The target is a bacterial DUF2063 domain-containing protein.

Target sequence: MRPSPATNLSWLLSARVFLPGSPPSSLPLSAAQAAGAGLALAATPARLHPSAHLFWFDWTAPSLWLAHRYPSEQQDLSWRSEPEGLLIHRPGAEVRARRLSRTEWVFLDACRKGRPFGVASLAARSVRPMADISSLFADLIALGSFDSAGLRSHRP

Starting minibinder sequence: QFSFENSTFSFKKDEKNLSIEEKEKLFDRRVKKHRKKVRAELAKTMSPKEVEEKLKELKRNYFLLETVYYRLLFEA

Folding the sequences together gives this model.
């Protein structure tokens, strides 16, 4: 018996949920580790931080949810039919949430699937050919989006 | 860097220990207040039927997102 007005399939199609394991000691990938991989980074299989949950909505539900979670006197409750992504994760002590552009979401979704970072970059450029991948990647690293255990670099 | 996640709606120690039922009631209260504001905005461009359909979708989306948020918050 389902109390929801929408089916479970419709719900799943409206949001993409990546349920975590319970990874209490997983460290996020650092900028130093990525730099240490050097030219090999593009061929390196990506792994999202185990706490990462990615969502994609057909409309501005993430913006509205963030306005609900973090109310302000000057919040914008505009509805738009523009799709939005959302990352919810806990790379350190605090749960964090951030809206994702389509380009960022496509990059992260490829990484969630274990694709090499180079393949994730190509996927992002298929959506936005002029994307600044270096800046996008640096921002996502700073957010703690990736698992340090996914990088196979040798430390000197 | 994302300190806004610790705004006035961030859950304090006493809220972290709420039962599932109490958390659902808090969630419903927040959604109801927010839903009133969103309804007014949606009504600018949508029929009453479309507004109610979008509000139902919003409530389901919020419940999903809040569930993930709370799960992460309480997994120490």

All structures and outcomes below are computed predictions rather than measurements, and real binding may differ.

## Mutant 1

F4Y+E75R appears to have little effect on predicted binding, and the starting design remains the parent sequence. In the binder's N-terminal loop, Tyr4 reaches target Arg98 and Arg99, whereas Phe4 has no stable partner. Near the C-terminus, Arg75 loses the backbone hydrogen bond of Glu75 to target Arg90. The gain and loss may offset each other.

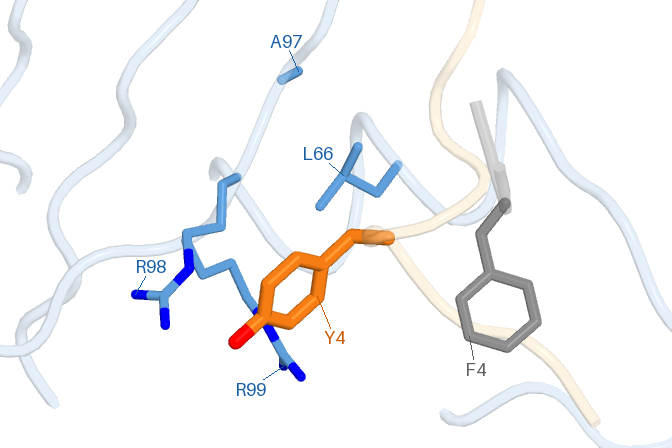
F4Y near target Ala97, Arg98 and Arg99, with the old binder overlaid on the new pose (old side chain gray, new orange, target residues blue). In every panel, a dashed line is a polar contact in that particular model; some don't hold up in repeat predictions, and the text doesn't count them.

## Mutant 2

The predicted interface of R60K is likely as good as the parent's, and the mutation is not kept. Neither basic side chain at this helix 3 position engages the target consistently, which probably explains the tolerance.

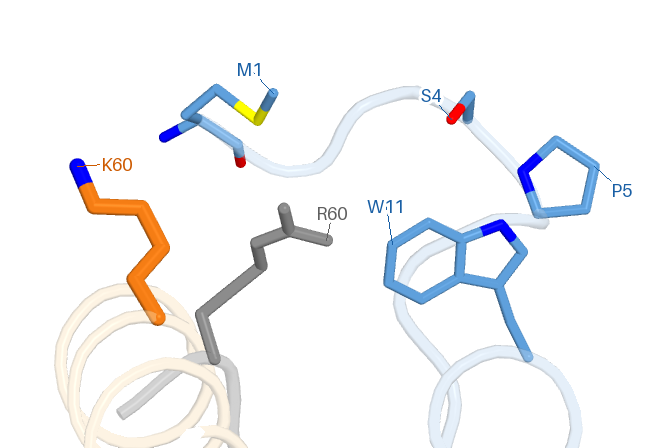
R60K with target Met1, Ser4, Pro5 and Trp11.

## Mutant 3

Predicted affinity after N6Q+E66L+V68L is reduced, so the parent stands. Loop residue Asn6 has no regular contact, but in helix 3, Glu66 hydrogen-bonds to target Trp65 and forms a salt bridge with target Arg69, while Val68 rests against target His53, Phe55 and Ile88. Leucine cannot replace the polar bonds of Glu66 and might crowd position 68. The mutant cannot be placed reliably, so the cause is uncertain.

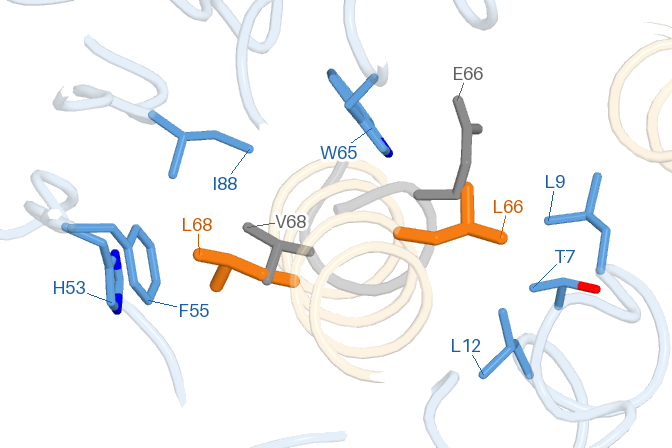
E66L and V68L with target His53, Phe55, Trp65 and Ile88.

## Mutant 4

There is reason to expect that E5K+Y62F makes binding neither stronger nor weaker, and it is set aside. In helix 3, Phe62 keeps the packing of Tyr62 against target Leu64, Trp65 and His68 but loses the hydrogen bond to that leucine's backbone. Loop position 5 stays unengaged. The ring at position 62 seems to matter more than its hydroxyl.

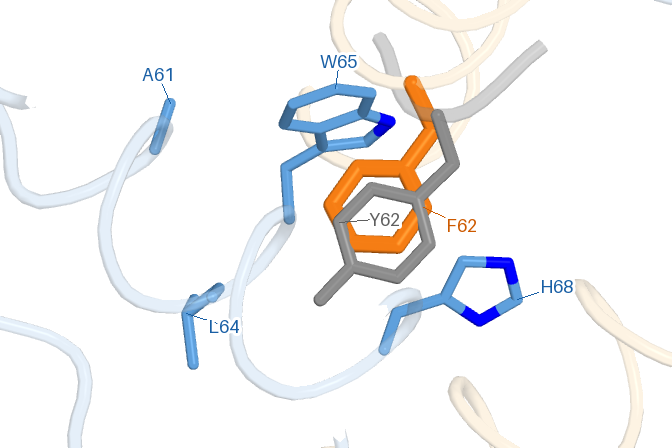
Y62F with target Leu64, Trp65 and His68.

## Mutant 5

The E57N variant is predicted to bind about as well as the parent, which is retained. Glu57 in helix 3 lies against target Trp59 and hydrogen-bonds to it, whereas the shorter Asn57 only grazes it. New contacts elsewhere, including binder Asn61 with target Ala61, may compensate.

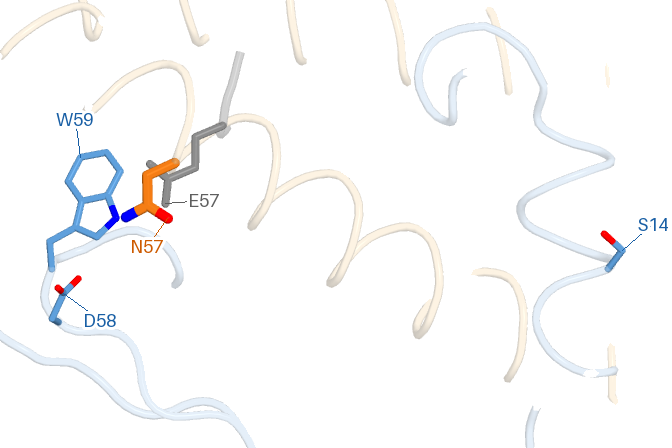
E57N with target Ser14, Asp58 and Trp59.

## Mutant 6

Carrying E5D+N61E+L73P, the binder is expected to bind far worse than the parent and is discarded. No reliable pose emerges. Loop position 5 has no stable contact to lose, but Glu61 puts a charge where Asn61 meets target Phe57. Proline may also distort the end of helix 3, where the Leu73 backbone hydrogen-bonds to target Arg90. These possible effects cannot be separated.

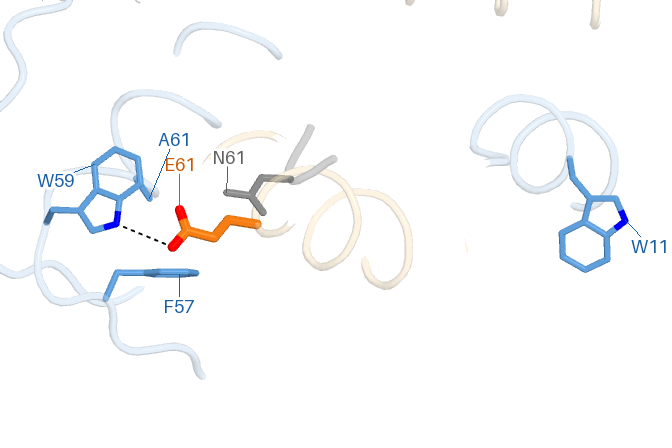
N61E with target Phe57, Trp59 and Ala61.

## Mutant 7

N61A appears to improve predicted binding and enters the parent sequence. Asn61 packs against target Phe57 alone, while Ala61 also meets target Trp59. A small, nonpolar, helix-favoring residue plausibly suits this aromatic patch better than an amide. The binder repositions, bringing its His34 against target Ala67 and its Lys54 against target Trp79.

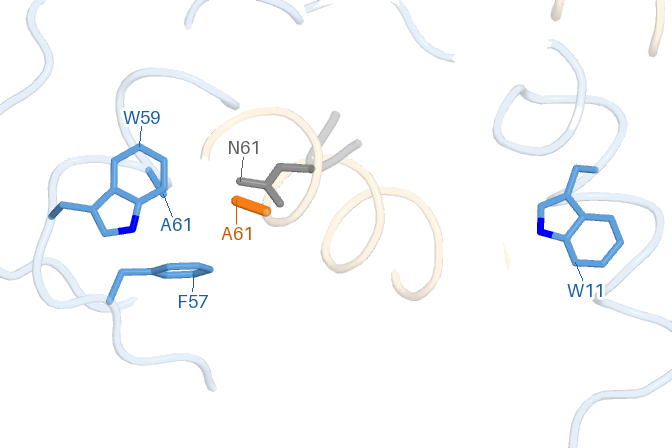
N61A with target Phe57, Trp59 and Ala61.

## Mutant 8

The modelled interface of L65A is likely far worse than the parent's, so leucine stays. From helix 3, Leu65 reaches a hydrophobic pocket formed by target Phe55, Phe57, Trp65, Leu86 and Ile88. Ala65 touches only the tryptophan, and the pose moves. A methyl group presumably leaves much of the pocket empty.

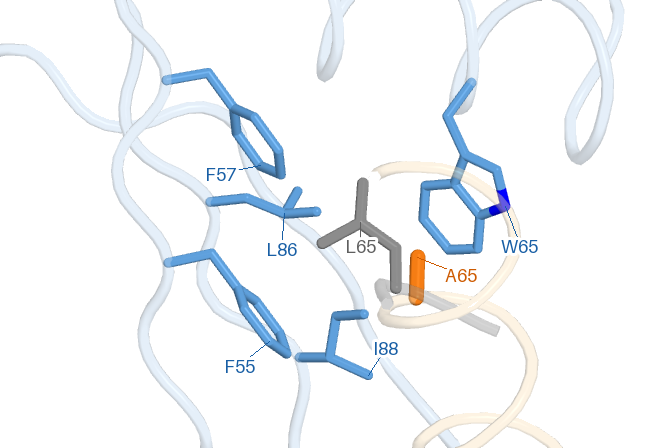
L65A with target Phe55, Phe57, Trp65, Leu86 and Ile88.

## Mutant 9

Computed affinity after L65N is greatly reduced, and the parent is again retained. Of the pocket residues, Asn65 contacts only target Trp65 and Ile88. Asparagine resembles leucine in shape, so the loss suggests that the pocket needs nonpolar surface as well as bulk.

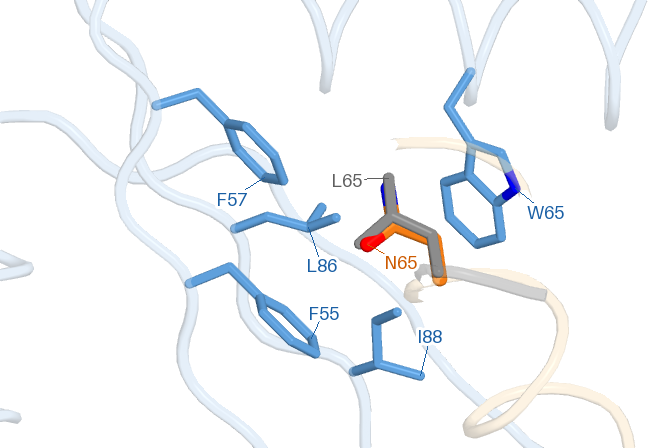
L65N with target Phe55, Phe57, Trp65, Leu86 and Ile88.

## Mutant 10

There is reason to expect that E66D makes binding stronger, and it is carried forward. Asp66 keeps the hydrogen bond to target Trp65 and the salt bridge with target Arg69, though it no longer packs against the tryptophan. The pose adjusts, and binder Glu57 gains a hydrogen bond to target Trp59. The shorter acid may let helix 3 seat more favorably.

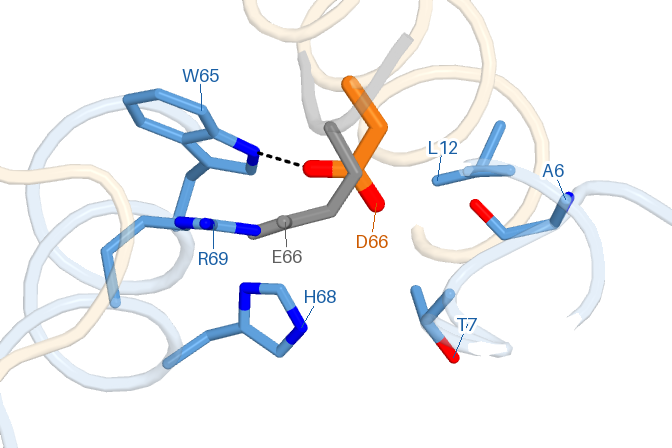
E66D with target Trp65, His68 and Arg69.

## Mutant 11

The D66E+E75A variant is predicted to bind worse and is dropped. Glu66 keeps the polar bonds of Asp66 and adds one to target His68, but hydrogen bonds from binder Tyr62 to the target Trp65 backbone and from binder Tyr70 to target Arg69 disappear. Ala75 also loses the contact of Glu75 with target Pro23. The result fits a preference for aspartate at position 66, although E75A may contribute.

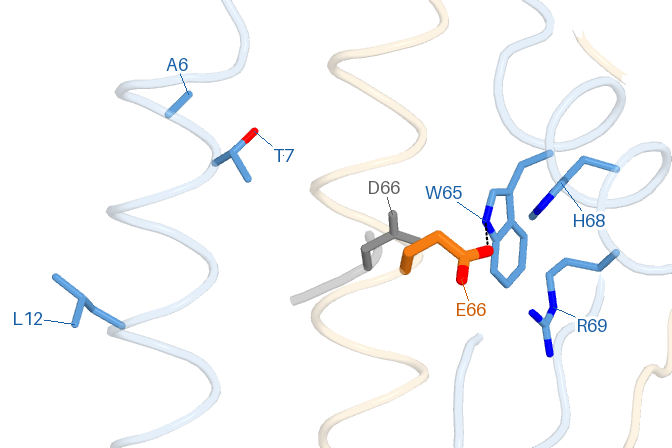
D66E with target Trp65, His68 and Arg69.

## Mutant 12

Carrying Y62L+E75L+A76G, the binder is modelled as binding worse than the parent, which stands. Leu62 still meets target Trp65 and His68, but loses target Leu64 and the tyrosine's hydrogen bonds to the target backbone. In the tail, Leu75 gives up target Pro23, while position 76 only brushes target Arg90 either way. Loss of the aromatic ring is a plausible cause but is not isolated.

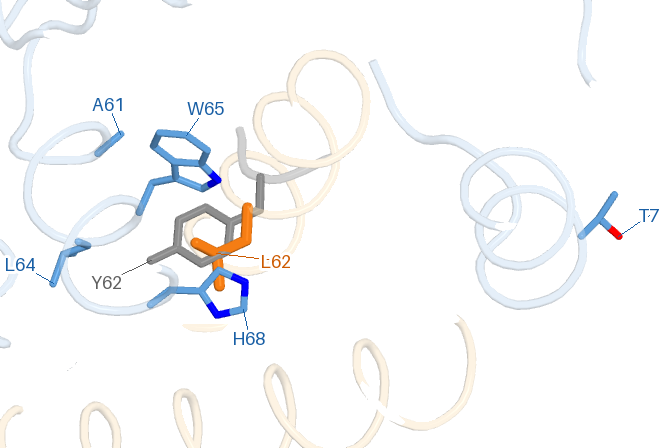
Y62L with target Leu64, Trp65 and His68.

## Mutant 13

F11N appears to leave predicted binding about the same and is not adopted here. Neither residue at this loop position holds a lasting target contact. The pose changes and adds hydrogen bonds elsewhere, such as binder Tyr69 to target Arg69, without evident benefit.

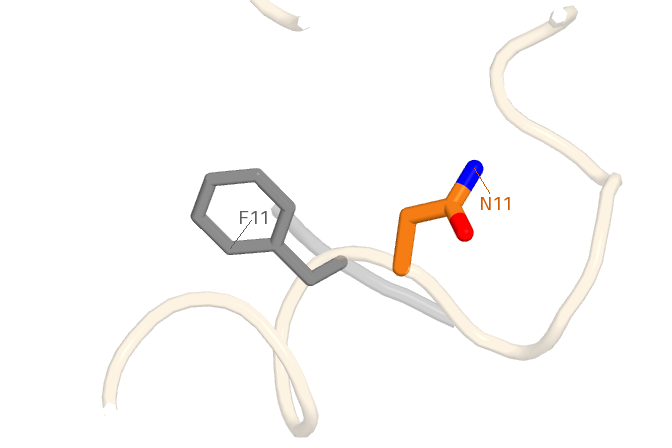
F11N, with the old binder overlaid on the new pose and no target residue near enough to draw.

## Mutant 14

The predicted interface of E41Q+Y62F is likely better than the parent's, and both mutations are kept. In helix 2, Glu41 touches only target Ser78, whereas Gln41 also lies against target Trp79 and hydrogen-bonds to its backbone. Phe62 preserves the ring's packing without the hydroxyl's bonds. Since Y62F brings no gain in mutant 4, the amide, which can donate a hydrogen bond, is a plausible contributor, but E41Q is not tested alone.

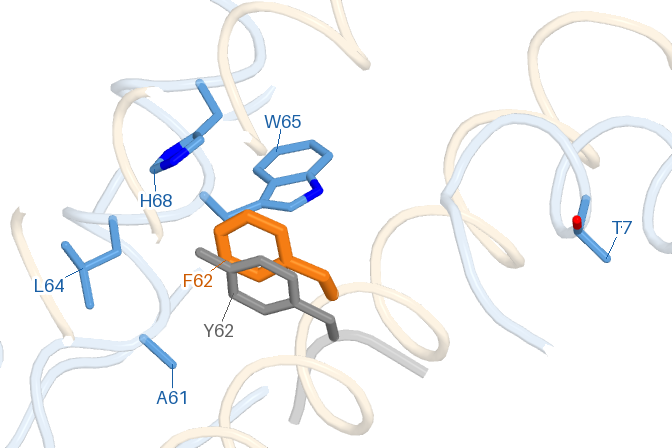
Y62F with target Ala61, Leu64, Trp65 and His68.

## Mutant 15

Expected affinity after S10P+Y69H is reduced, and neither mutation is kept. In helix 3, His69 retains the contacts of Tyr69 with target Trp65, Arg69 and Val95 and adds a hydrogen bond to the arginine. Loop residue Pro10, unlike Ser10, touches that arginine too. These local gains do not explain the outcome. The cost may lie in the altered pose, where helix 2 loses its salt bridge to target Arg69 and its hydrogen bonds to target His68.

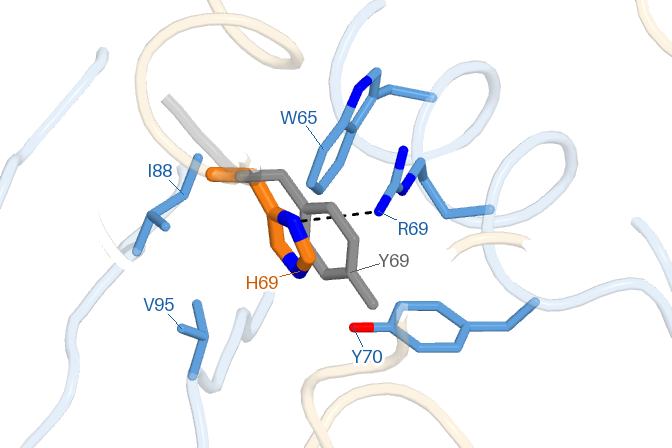
Y69H with target Trp65, Arg69 and Val95.

## Mutant 16

There is reason to expect that E24F makes binding weaker, so glutamate stays. In helix 2, Phe24 keeps contact with target Leu9 and adds target Leu12, but forfeits the salt bridge of Glu24 with target Arg69. Binder Arg30 and His34 also lose hydrogen bonds to target His68. The added nonpolar contact apparently does not repay these losses.

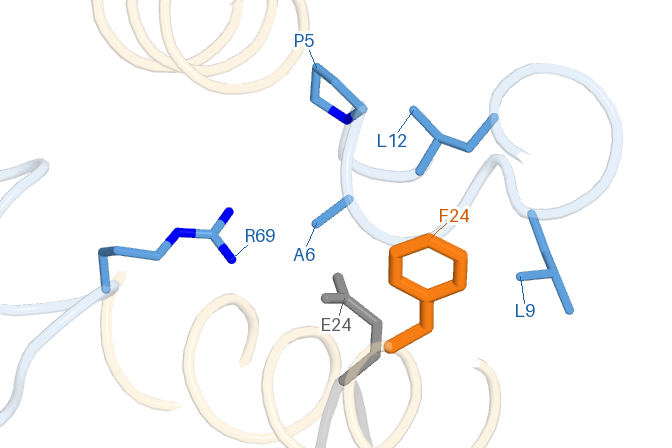
E24F with target Leu9, Leu12 and Arg69.

## Mutant 17

The D28R+H34I+L65Y variant is predicted to bind better and becomes the parent sequence. Tyr65 occupies the hydrophobic pocket, exchanging target Phe57 for target Pro62 while keeping leucine's other partners. In helix 2, Ile34 loses the histidine's hydrogen bond to target His68, stays against target His68 and Leu77, and adds target Leu64. Position 28 has no stable contact before or after. Better nonpolar packing at position 34, position 65 or both may outweigh the accompanying loss of the binder's Glu24 salt bridge.

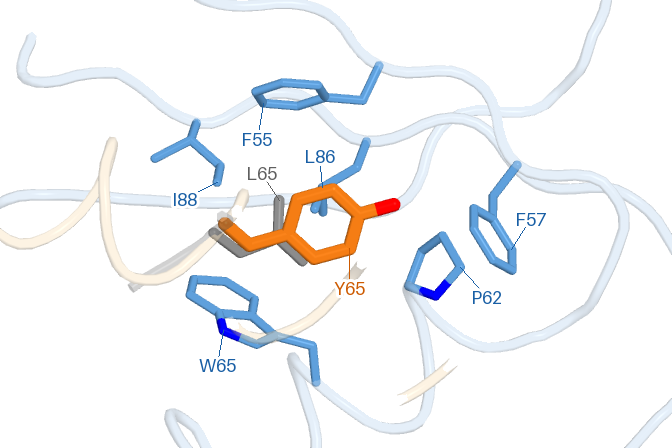
L65Y with target Phe55, Pro62, Trp65, Leu86 and Ile88.

## Mutant 18

Carrying F11N+F27L, the binder is expected to bind better than the parent, and both mutations are retained. Asn11 loses a marginal contact with target Ser72, while Leu27 in helix 2 meets target His68 and Arg69 just as Phe27 does. F11N alone is neutral in an earlier parent, which points tentatively to F27L. The binder shifts, but the contacts do not explain the gain.

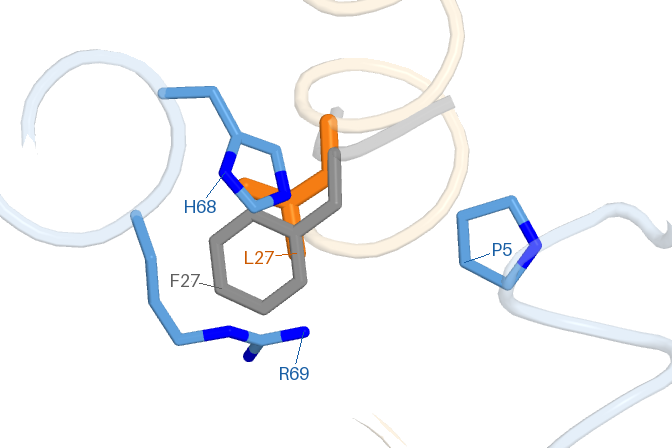
F27L with target Pro5, His68 and Arg69.

## Resulting design

The best design carries F11N+F27L+D28R+H34I+E41Q+N61A+Y62F+L65Y+E66D. Its interface is modelled with confidence, and it is predicted to bind far better than the starting design.

Final sequence: QFSFENSTFSNKKDEKNLSIEEKEKLLRRRVKKIRKKVRAQLAKTMSPKEVEEKLKELKRAFFLYDTVYYRLLFEA

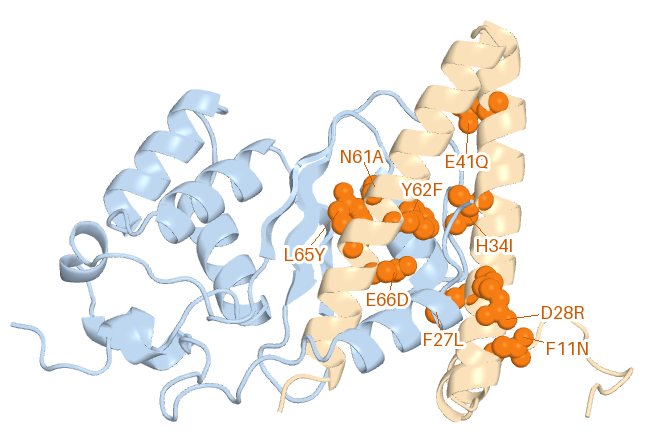
The final complex, with the target pale blue, the binder pale orange and side chains that differ from the start as orange spheres.

## What the target favors

The predictions favor a binder whose helix 3 covers the target's hydrophobic surface around Phe55, Phe57, Trp65 and Ile88. On the binder, this means a large, mostly nonpolar residue at position 65 (leucine or tyrosine), a small one at 61 (alanine) and probably an aromatic ring at 62. Aspartate is preferred at 66, where it pairs with target Trp65 and Arg69. Binder Val68, Tyr69 and Leu72 extend the packing, and the backbone at 72 and 73 bonds to target Arg90.

Helix 2 supplies a second face, with aliphatic residues at 27 and 34 against target His68 and glutamine at 41 against target Trp79, although support for these comes only from combined mutations. Binder positions 11, 57 and 60 tolerate the substitutions tried.

The predictions most clearly disfavor alanine or asparagine at binder position 65, and also phenylalanine in place of a salt-bridging Glu24. Combined mutants suggest further caution with a charge at 61, leucine at 62, 66 or 68, histidine at 69 and proline at 10 or 73.